Designing a minibinder against a dinitrogenase iron-molybdenum cofactor biosynthesis domain-containing protein

The binder covers a face of β-strands, their adjoining loops and a neighbouring helix bearing tyrosine, arginine and lysine. This surface belongs to a dinitrogenase iron-molybdenum cofactor biosynthesis domain-containing protein from Eubacteriales. All structures here are computed, and each substitution's effect is inferred from a model's assessment of the interface, without measurement.

Target sequence: MSNSVSQAQPTLVIDCCSNRIRIHRRTLHLLGDPEYVQILINPTTRCIALRSSTDKRAERIHWNAIGEKQCCEFYSKYLIRQIRKVLFDVDTKQAYRIMGQFVAREELVYFCADKAVSISNYKEELE

Starting binder, 85 residues: MSVKEKFEEFFLKTFEIYKPEEDEDGDDVDSAFYNSKWFYFPFKDEKKVQEFIEKLEKEGFSEEELDKLFDELYEKKRKEAEKKQ

This is the structural model for those sequences.
């Protein structure tokens, strides 16, 4: 758990092999510990965003399941397909870590492809 | 209605454009974020999306044709949002 916003940058992991996204607890903390998050896509700037929400049609955060990994995980083949197309424009099976930018007024963090780093080449973070 | 037309209706009904408020200067976010169009991800019900895509594939849609269909629907929603301004 982050004790300071300045010490912990929000992160998102896109795992194209497992069709999974991972949201670190510190990212959820920046969003105000939301019950739900909306997933937004910007094909023009090649970014994805997570926005705090109370709309139960959005993706529910299972807080009781955030355990030793300190993250929330969503599995979706079709979400990952769209993320691959929008962010990476390639058929990739790699996992990527993306450092995001918090937008406090919008209660939102956005993550852009030009900040993505393949973590399949950084064994210490996936092992 | 055809499977394609049913999918288009589903997409257009559930897919929304998010537009940040442009006239506030409280955030230090660059203008690129505020000057671009954001789209809510339209597929809350993954099972229903999978059913539509499988039916379209059985009718002969290739992966490239499906991607083009998604692009056309995104663009249609973007143009709708611009006309409301």
């Amino acid at each position: 758990m982050s004790n300071s916003v300045s010490q912990a940058q929000p992160t998102l992991v896109i795992d194209c092999c497992s069709n999974r996204i991972r949201i670190h607890r510190r990212t959820l903390h920046l969003l105000g510990d939301p019950e739900y998050v909306q997933i937004l896509i910007n094909p023009t700037t090649r970014c994805i965003a997570l926005r705090s929400s109370t709309d139960k049609r959005a993706e529910r955060i299972h807080w009781n399941a955030i355990g030793e990994k300190q993250c929330c995980e969503f599995y979706s083949k079709y979400l990952i397909r769209q993320i691959r197309k929008v962010l990476f424009d390639v058929d990739t099976k790699q996992a990527y870590r993306i450092m995001g930018q918090f937008v406090a007024r919008e209660e939102l963090v956005y993550f852009c492809a030009d900040k993505a780093v393949s973590i399949s080449n950084y064994k210490e973070e996936l092992e | 209605m055809s499977v394609k037309e049913k999918f288009e209706e589903f997409f257009l009904k559930t897919f929304e454009i998010y537009k940040p408020e442009e006239d506030e200067d409280g955030d230090d976010v660059d203008s690129a974020f505020y000057n671009s169009k954001w789209f809510y991800f339209p597929f809350k019900d993954e099972k229903k999306v999978q059913e539509f895509i499988e039916k379209l594939e059985k009718e002969g849609f290739s992966e490239e044709e499906l991607d083009k269909l998604f692009d056309e629907l995104y663009e249609k929603k973007r143009k709708e949002a611009e006309k409301k301004q």

The binder's second strand and the following loop pair with the target's backbone at Ile39 and Ile41. Its second helix rests on target Tyr78, and its third faces target Arg81 and Lys85. Each trial alters the best binder so far, called the parent sequence, and is compared with it.

Trial 1. Serine in place of Lys44, in a binder loop, leaves predicted affinity about the same. Lysine lies along target residues 56 to 58 and hydrogen-bonds to the Lys56 backbone. The shorter serine bonds to the target's Arg57 backbone instead, apparently an even exchange.

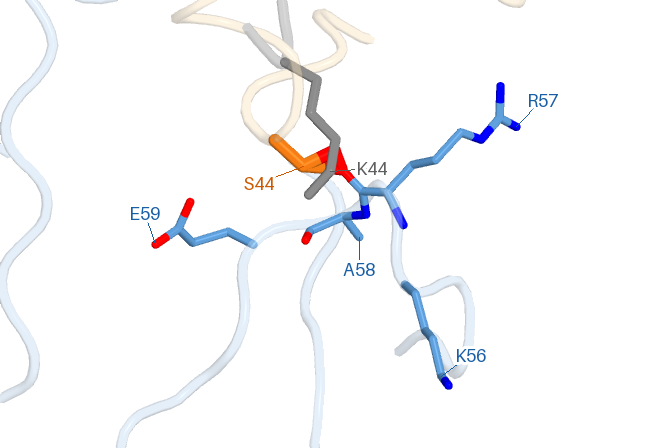
Serine (orange) in place of Lys44 (gray), with target Lys56, Arg57, Ala58 and Glu59 in blue. Each close-up shows one of several predicted models, with close polar atoms joined by dashes; the description keeps to bonds found in a majority of the models.

Trial 2. With arginine in place of Lys44, the modelled interface holds steady. Arginine keeps the charge but only leans on target Arg57, so lysine's hydrogen bond seems dispensable.

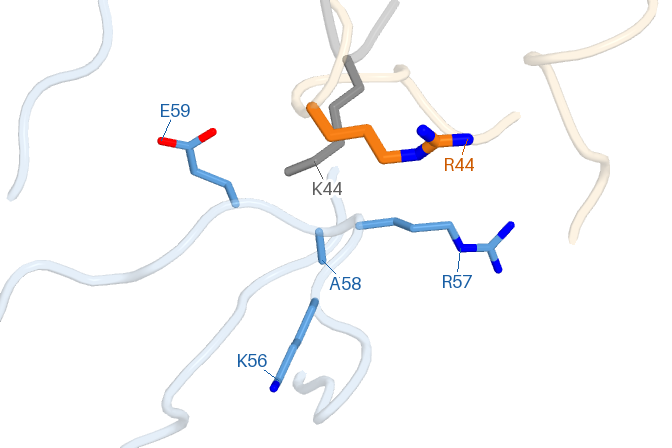
Arginine in place of Lys44, beside target residues Lys56 to Glu59.

Trial 3. Glutamine in place of Ser36 and aspartate in place of Glu63 make little difference to predicted affinity. The binder loop trades a hydrogen bond to target Asn42 for contact with target Thr44 and Thr45. On the third helix, aspartate forms a salt bridge with target Arg81, which glutamate only grazes.

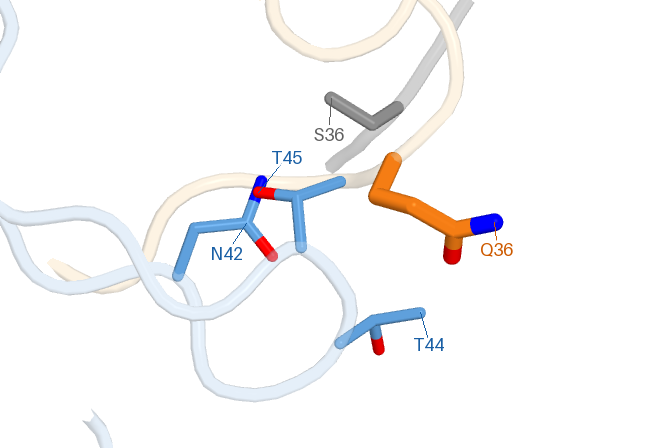
Glutamine in place of Ser36, with target Asn42, Thr44 and Thr45.

Trial 4. Phenylalanine in place of Glu24, in a loop, and isoleucine in place of Glu63 leave the modelled interface level. The new side chains rest against target Arg105 and Arg81, respectively, which the glutamates hardly reach. Arginine's long stem can accept nonpolar neighbours, but no net benefit appears.

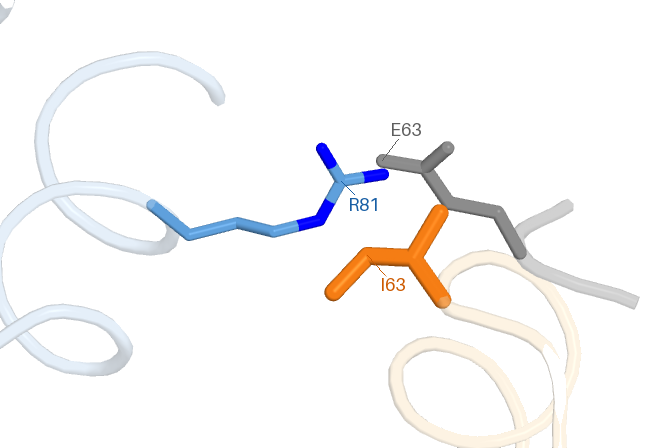
Isoleucine in place of Glu63, beside target Arg81.

Trial 5. Predicted affinity scarcely moves with glutamate in place of Asp27 and leucine in place of Tyr40. Neither acid at loop position 27 has a lasting hold on the target. On the second strand, leucine covers target Gln38 and Leu40 as tyrosine does, suggesting that the ring is not essential.

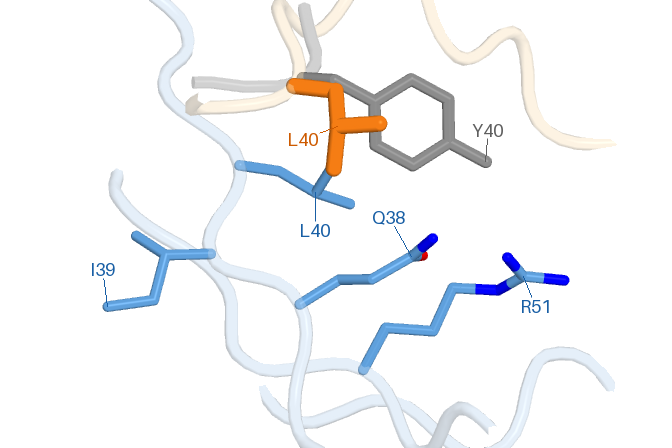
Leucine in place of Tyr40, with target Gln38, Ile39, Leu40 and Arg51.

Trial 6. With asparagine in place of Lys37 and proline in place of Phe43, both in loops, the modelled interface improves. Position 37 gives up a backbone hydrogen bond to target Asn42, while proline settles against target Arg57, Ala58 and Glu59, where phenylalanine has no stable contact. Binder Tyr34 gains a hydrogen bond to target Arg105, and binder Tyr74 meets target Pro43. Proline may steady the loop, but the credit cannot be divided. Both substitutions enter the parent sequence.

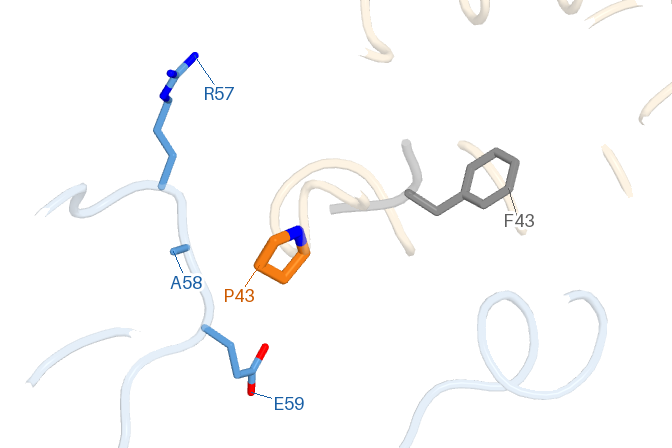
Proline in place of Phe43 near target Arg57, Ala58 and Glu59, with the old binder overlaid on the new pose.

Trial 7. Methionine in place of Asp67, on the third helix, has no clear effect on predicted affinity. It still lies against target Lys85 but loses aspartate's backbone hydrogen bond to it. Added nonpolar surface may offset that loss.

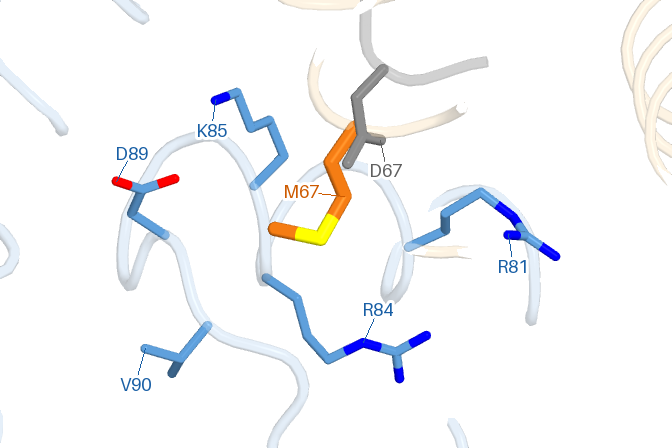
Methionine in place of Asp67, near target Arg81, Arg84 and Lys85.

Trial 8. Asparagine in place of Trp38 makes the modelled interface deteriorate sharply. From the second strand, tryptophan spans target Leu40, Ile41, Asn42, Cys47, Ile48, Ala49 and Tyr110. The variant cannot be placed reliably on the target, probably because a small polar side chain cannot cover this largely nonpolar patch.

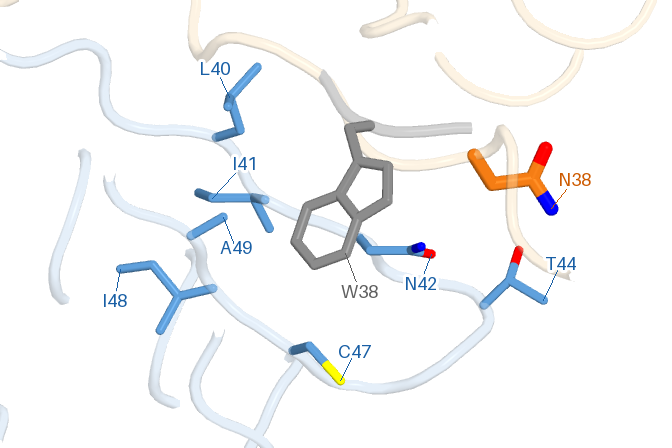
Asparagine in place of Trp38, overlaid on the earlier pose, with target Leu40 to Asn42 and Cys47 to Ala49.

Trial 9. With tyrosine in place of Phe39 and serine in place of Pro42, predicted affinity decreases. Tyrosine preserves the strand pairing with target Ile41 and the contact with target Pro43. Serine brushes target Arg57, whereas proline has no consistent partner. These contacts do not explain the decline; the added hydroxyl or a looser loop could be responsible.

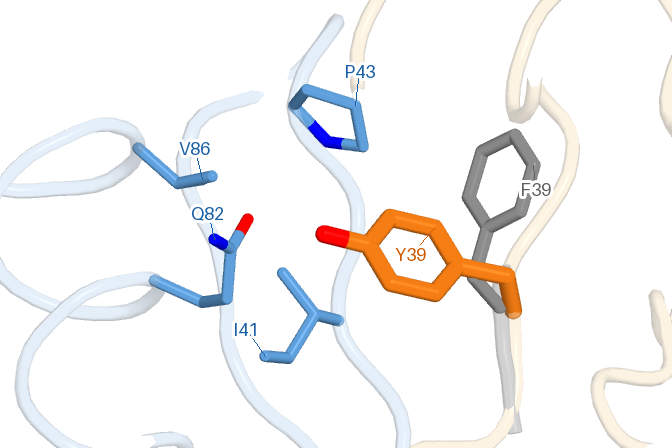
Tyrosine in place of Phe39, with target Ile41, Pro43, Gln82 and Val86.

Trial 10. The modelled interface deteriorates with histidine in place of Phe39 and histidine in place of Gln50. Position 39 keeps its contacts, but position 50, on the second helix, lets go of target Tyr78. Binder Phe41 also loses its backbone pairing with target Ile39. Both trials that put a more polar ring at 39 fare worse, though neither isolates it.

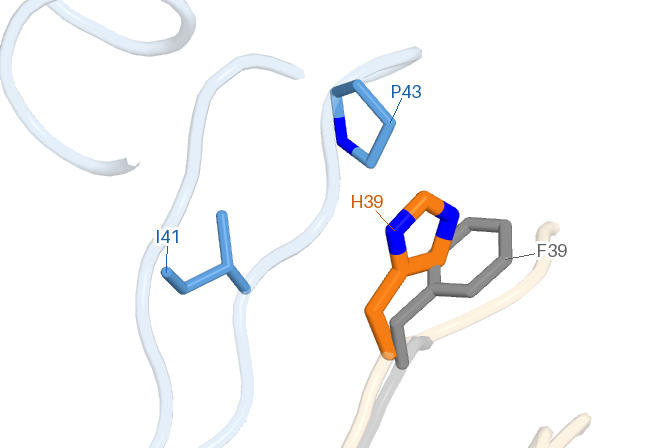
Histidine in place of Phe39, with target Ile41 and Pro43.

Trial 11. Glutamate in place of Asp71 leaves predicted affinity essentially unchanged. Either acid forms a salt bridge from the third helix to target Lys85, so the extra length seems immaterial.

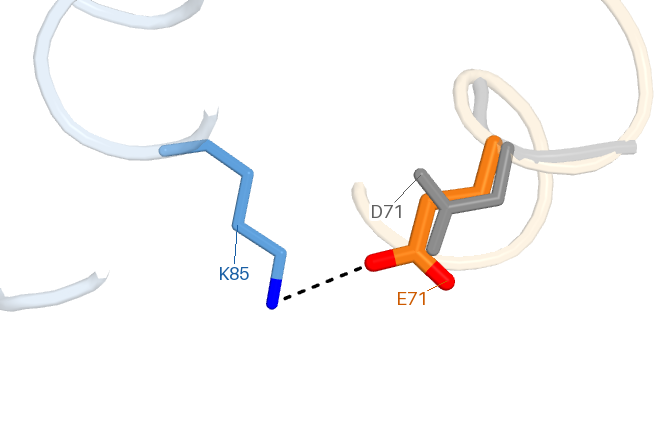
Glutamate in place of Asp71, beside target Lys85.

Trial 12. Tryptophan in place of Tyr18, on the first strand, increases predicted affinity. Tyrosine touches target Leu40 and Arg51 and hydrogen-bonds to Glu106. Tryptophan forfeits that bond but lies against all three and reaches target Leu108. Broader coverage seems to outweigh the lost polar contact, and the substitution joins the parent sequence.

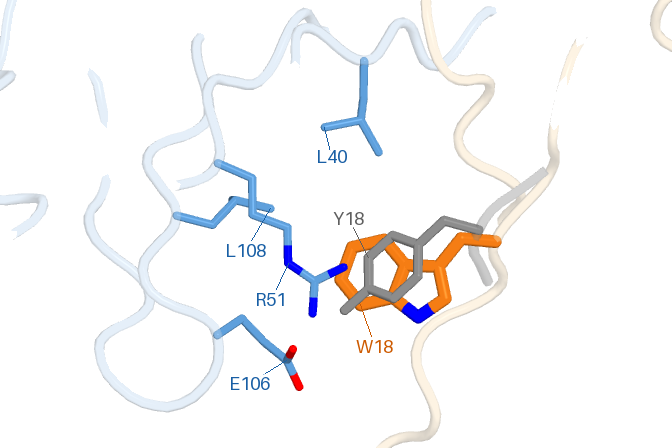
Tryptophan in place of Tyr18, with target Leu40, Arg51, Glu106 and Leu108.

Trial 13. With phenylalanine in place of Trp38, the modelled interface deteriorates. The smaller ring retains target Leu40, Asn42 and Ala49 but loses Ile41, Cys47, Ile48 and Tyr110. The decline is milder than with asparagine, suggesting that both nonpolar character and size count.

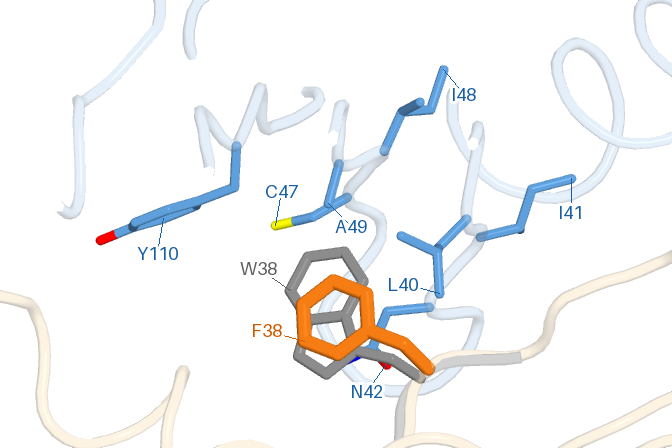
Phenylalanine in place of Trp38, with target Leu40 to Asn42, Cys47 to Ala49 and Tyr110.

Trial 14. Phenylalanine in place of Val49, on the second helix, brings a large increase in predicted affinity. Both residues touch target Tyr78, but phenylalanine offers a broader, aromatic face. Nearby, binder Phe41 exchanges packing against target Ile39 for Ile41 and Gln82, while binder Glu46 loses a hydrogen bond to target Ser76. The gain may reflect a better-filled nonpolar cluster. The parent sequence takes up this substitution.

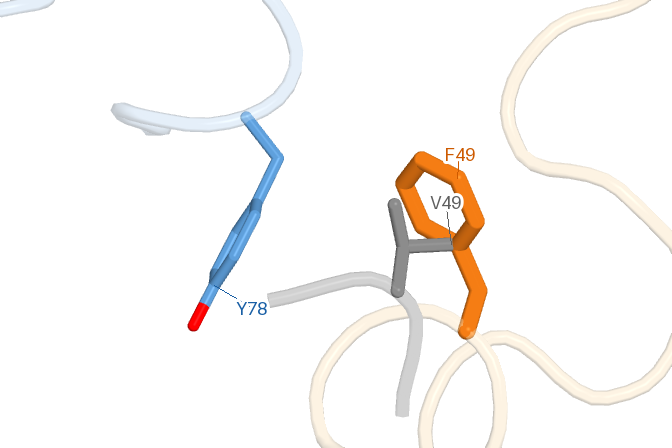
Phenylalanine in place of Val49, beside target Tyr78.

Trial 15. Predicted affinity decreases steeply with glutamate in place of Asp30 and threonine in place of Pro42, both in loops. Aspartate touches and hydrogen-bonds to target Tyr110; the longer glutamate does neither. Proline grazes target Glu59 and threonine grazes Arg57. Farther off, binder Glu54 loses a hydrogen bond to target Tyr78, and binder Glu63 a salt bridge to target Arg84. Either substitution could be responsible, although Pro42 is also replaced in trial 9.

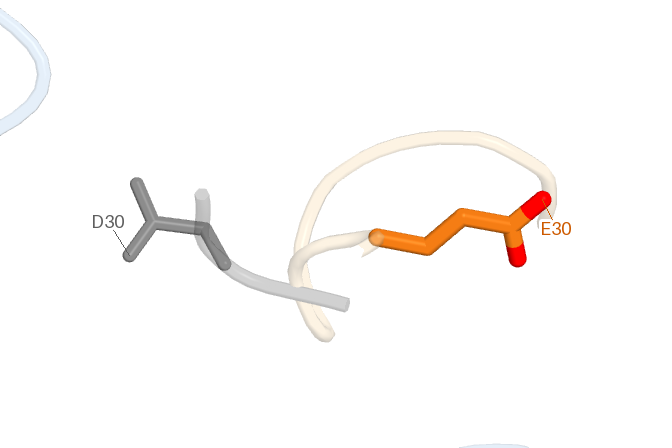
Glutamate in place of Asp30, with the old binder overlaid on the new pose and no target residue near enough to draw.

Trial 16. Glutamate in place of Phe41 causes the modelled interface to deteriorate greatly. Phenylalanine pairs through its backbone with target Ile39 and nestles among target Ile41, Tyr78, Leu79 and Gln82. Glutamate keeps only a faint contact with Ile39, plausibly because burying a charge in this mostly nonpolar site is costly.

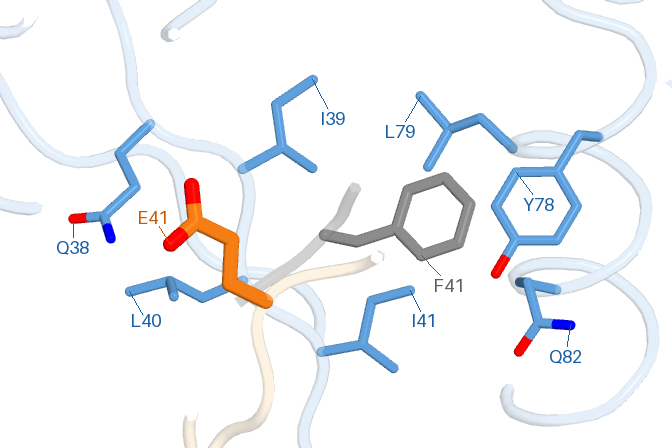
Glutamate in place of Phe41, with target Ile39, Ile41, Tyr78, Leu79 and Gln82.

Trial 17. Glutamate in place of Val29 and glutamine in place of Ser36 leave predicted affinity much as it is. Loop position 29 has no persistent target contact with either residue. Glutamine again exchanges the hydrogen bond to target Asn42 for contact with Thr45, suggesting that this bond is replaceable.

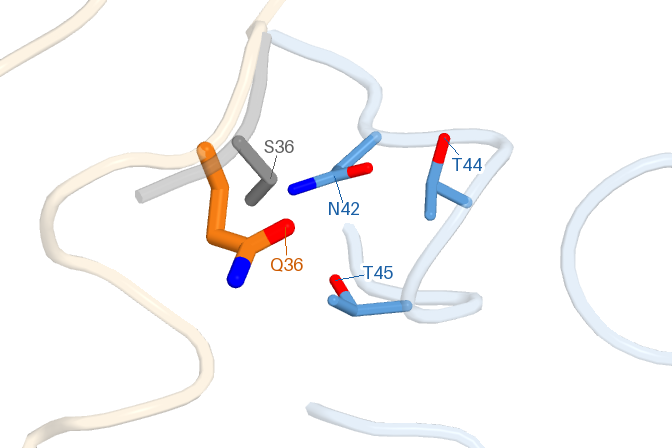
Glutamine in place of Ser36, near target Asn42, Thr44 and Thr45.

The best design is the parent sequence from trial 14, carrying Trp18, Asn37, Pro43 and Phe49. Its interface is modelled with confidence, and its predicted affinity is far above that of the starting binder.

Final sequence: MSVKEKFEEFFLKTFEIWKPEEDEDGDDVDSAFYNSNWFYFPPKDEKKFQEFIEKLEKEGFSEEELDKLFDELYEKKRKEAEKKQ

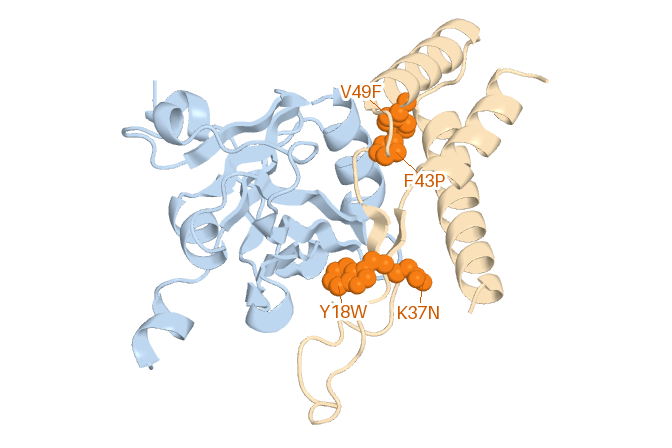
The final complex, with the target pale blue, the binder pale orange and side chains that differ from the start as orange spheres.

Against this target, the predictions favor large aromatic side chains around a paired strand. Binder Trp38 covers the patch around target Leu40 and Ala49, and binder Trp18 extends the coverage to target Leu108. Binder Phe41 fits between the target's strand and helix, while binder Phe49 meets target Tyr78. Asn37 and Pro43 are favored as a pair. At the rim, acidic binder residues complement target Arg81, Arg84 and Lys85, though the substitutions tried at binder positions 63, 67 and 71 bring no net gain.

The predictions argue against a smaller side chain at binder position 38 or an acid at 41. Less certainly, because they are only changed in pairs, they favor keeping binder Asp30, Phe39, Pro42 and Gln50.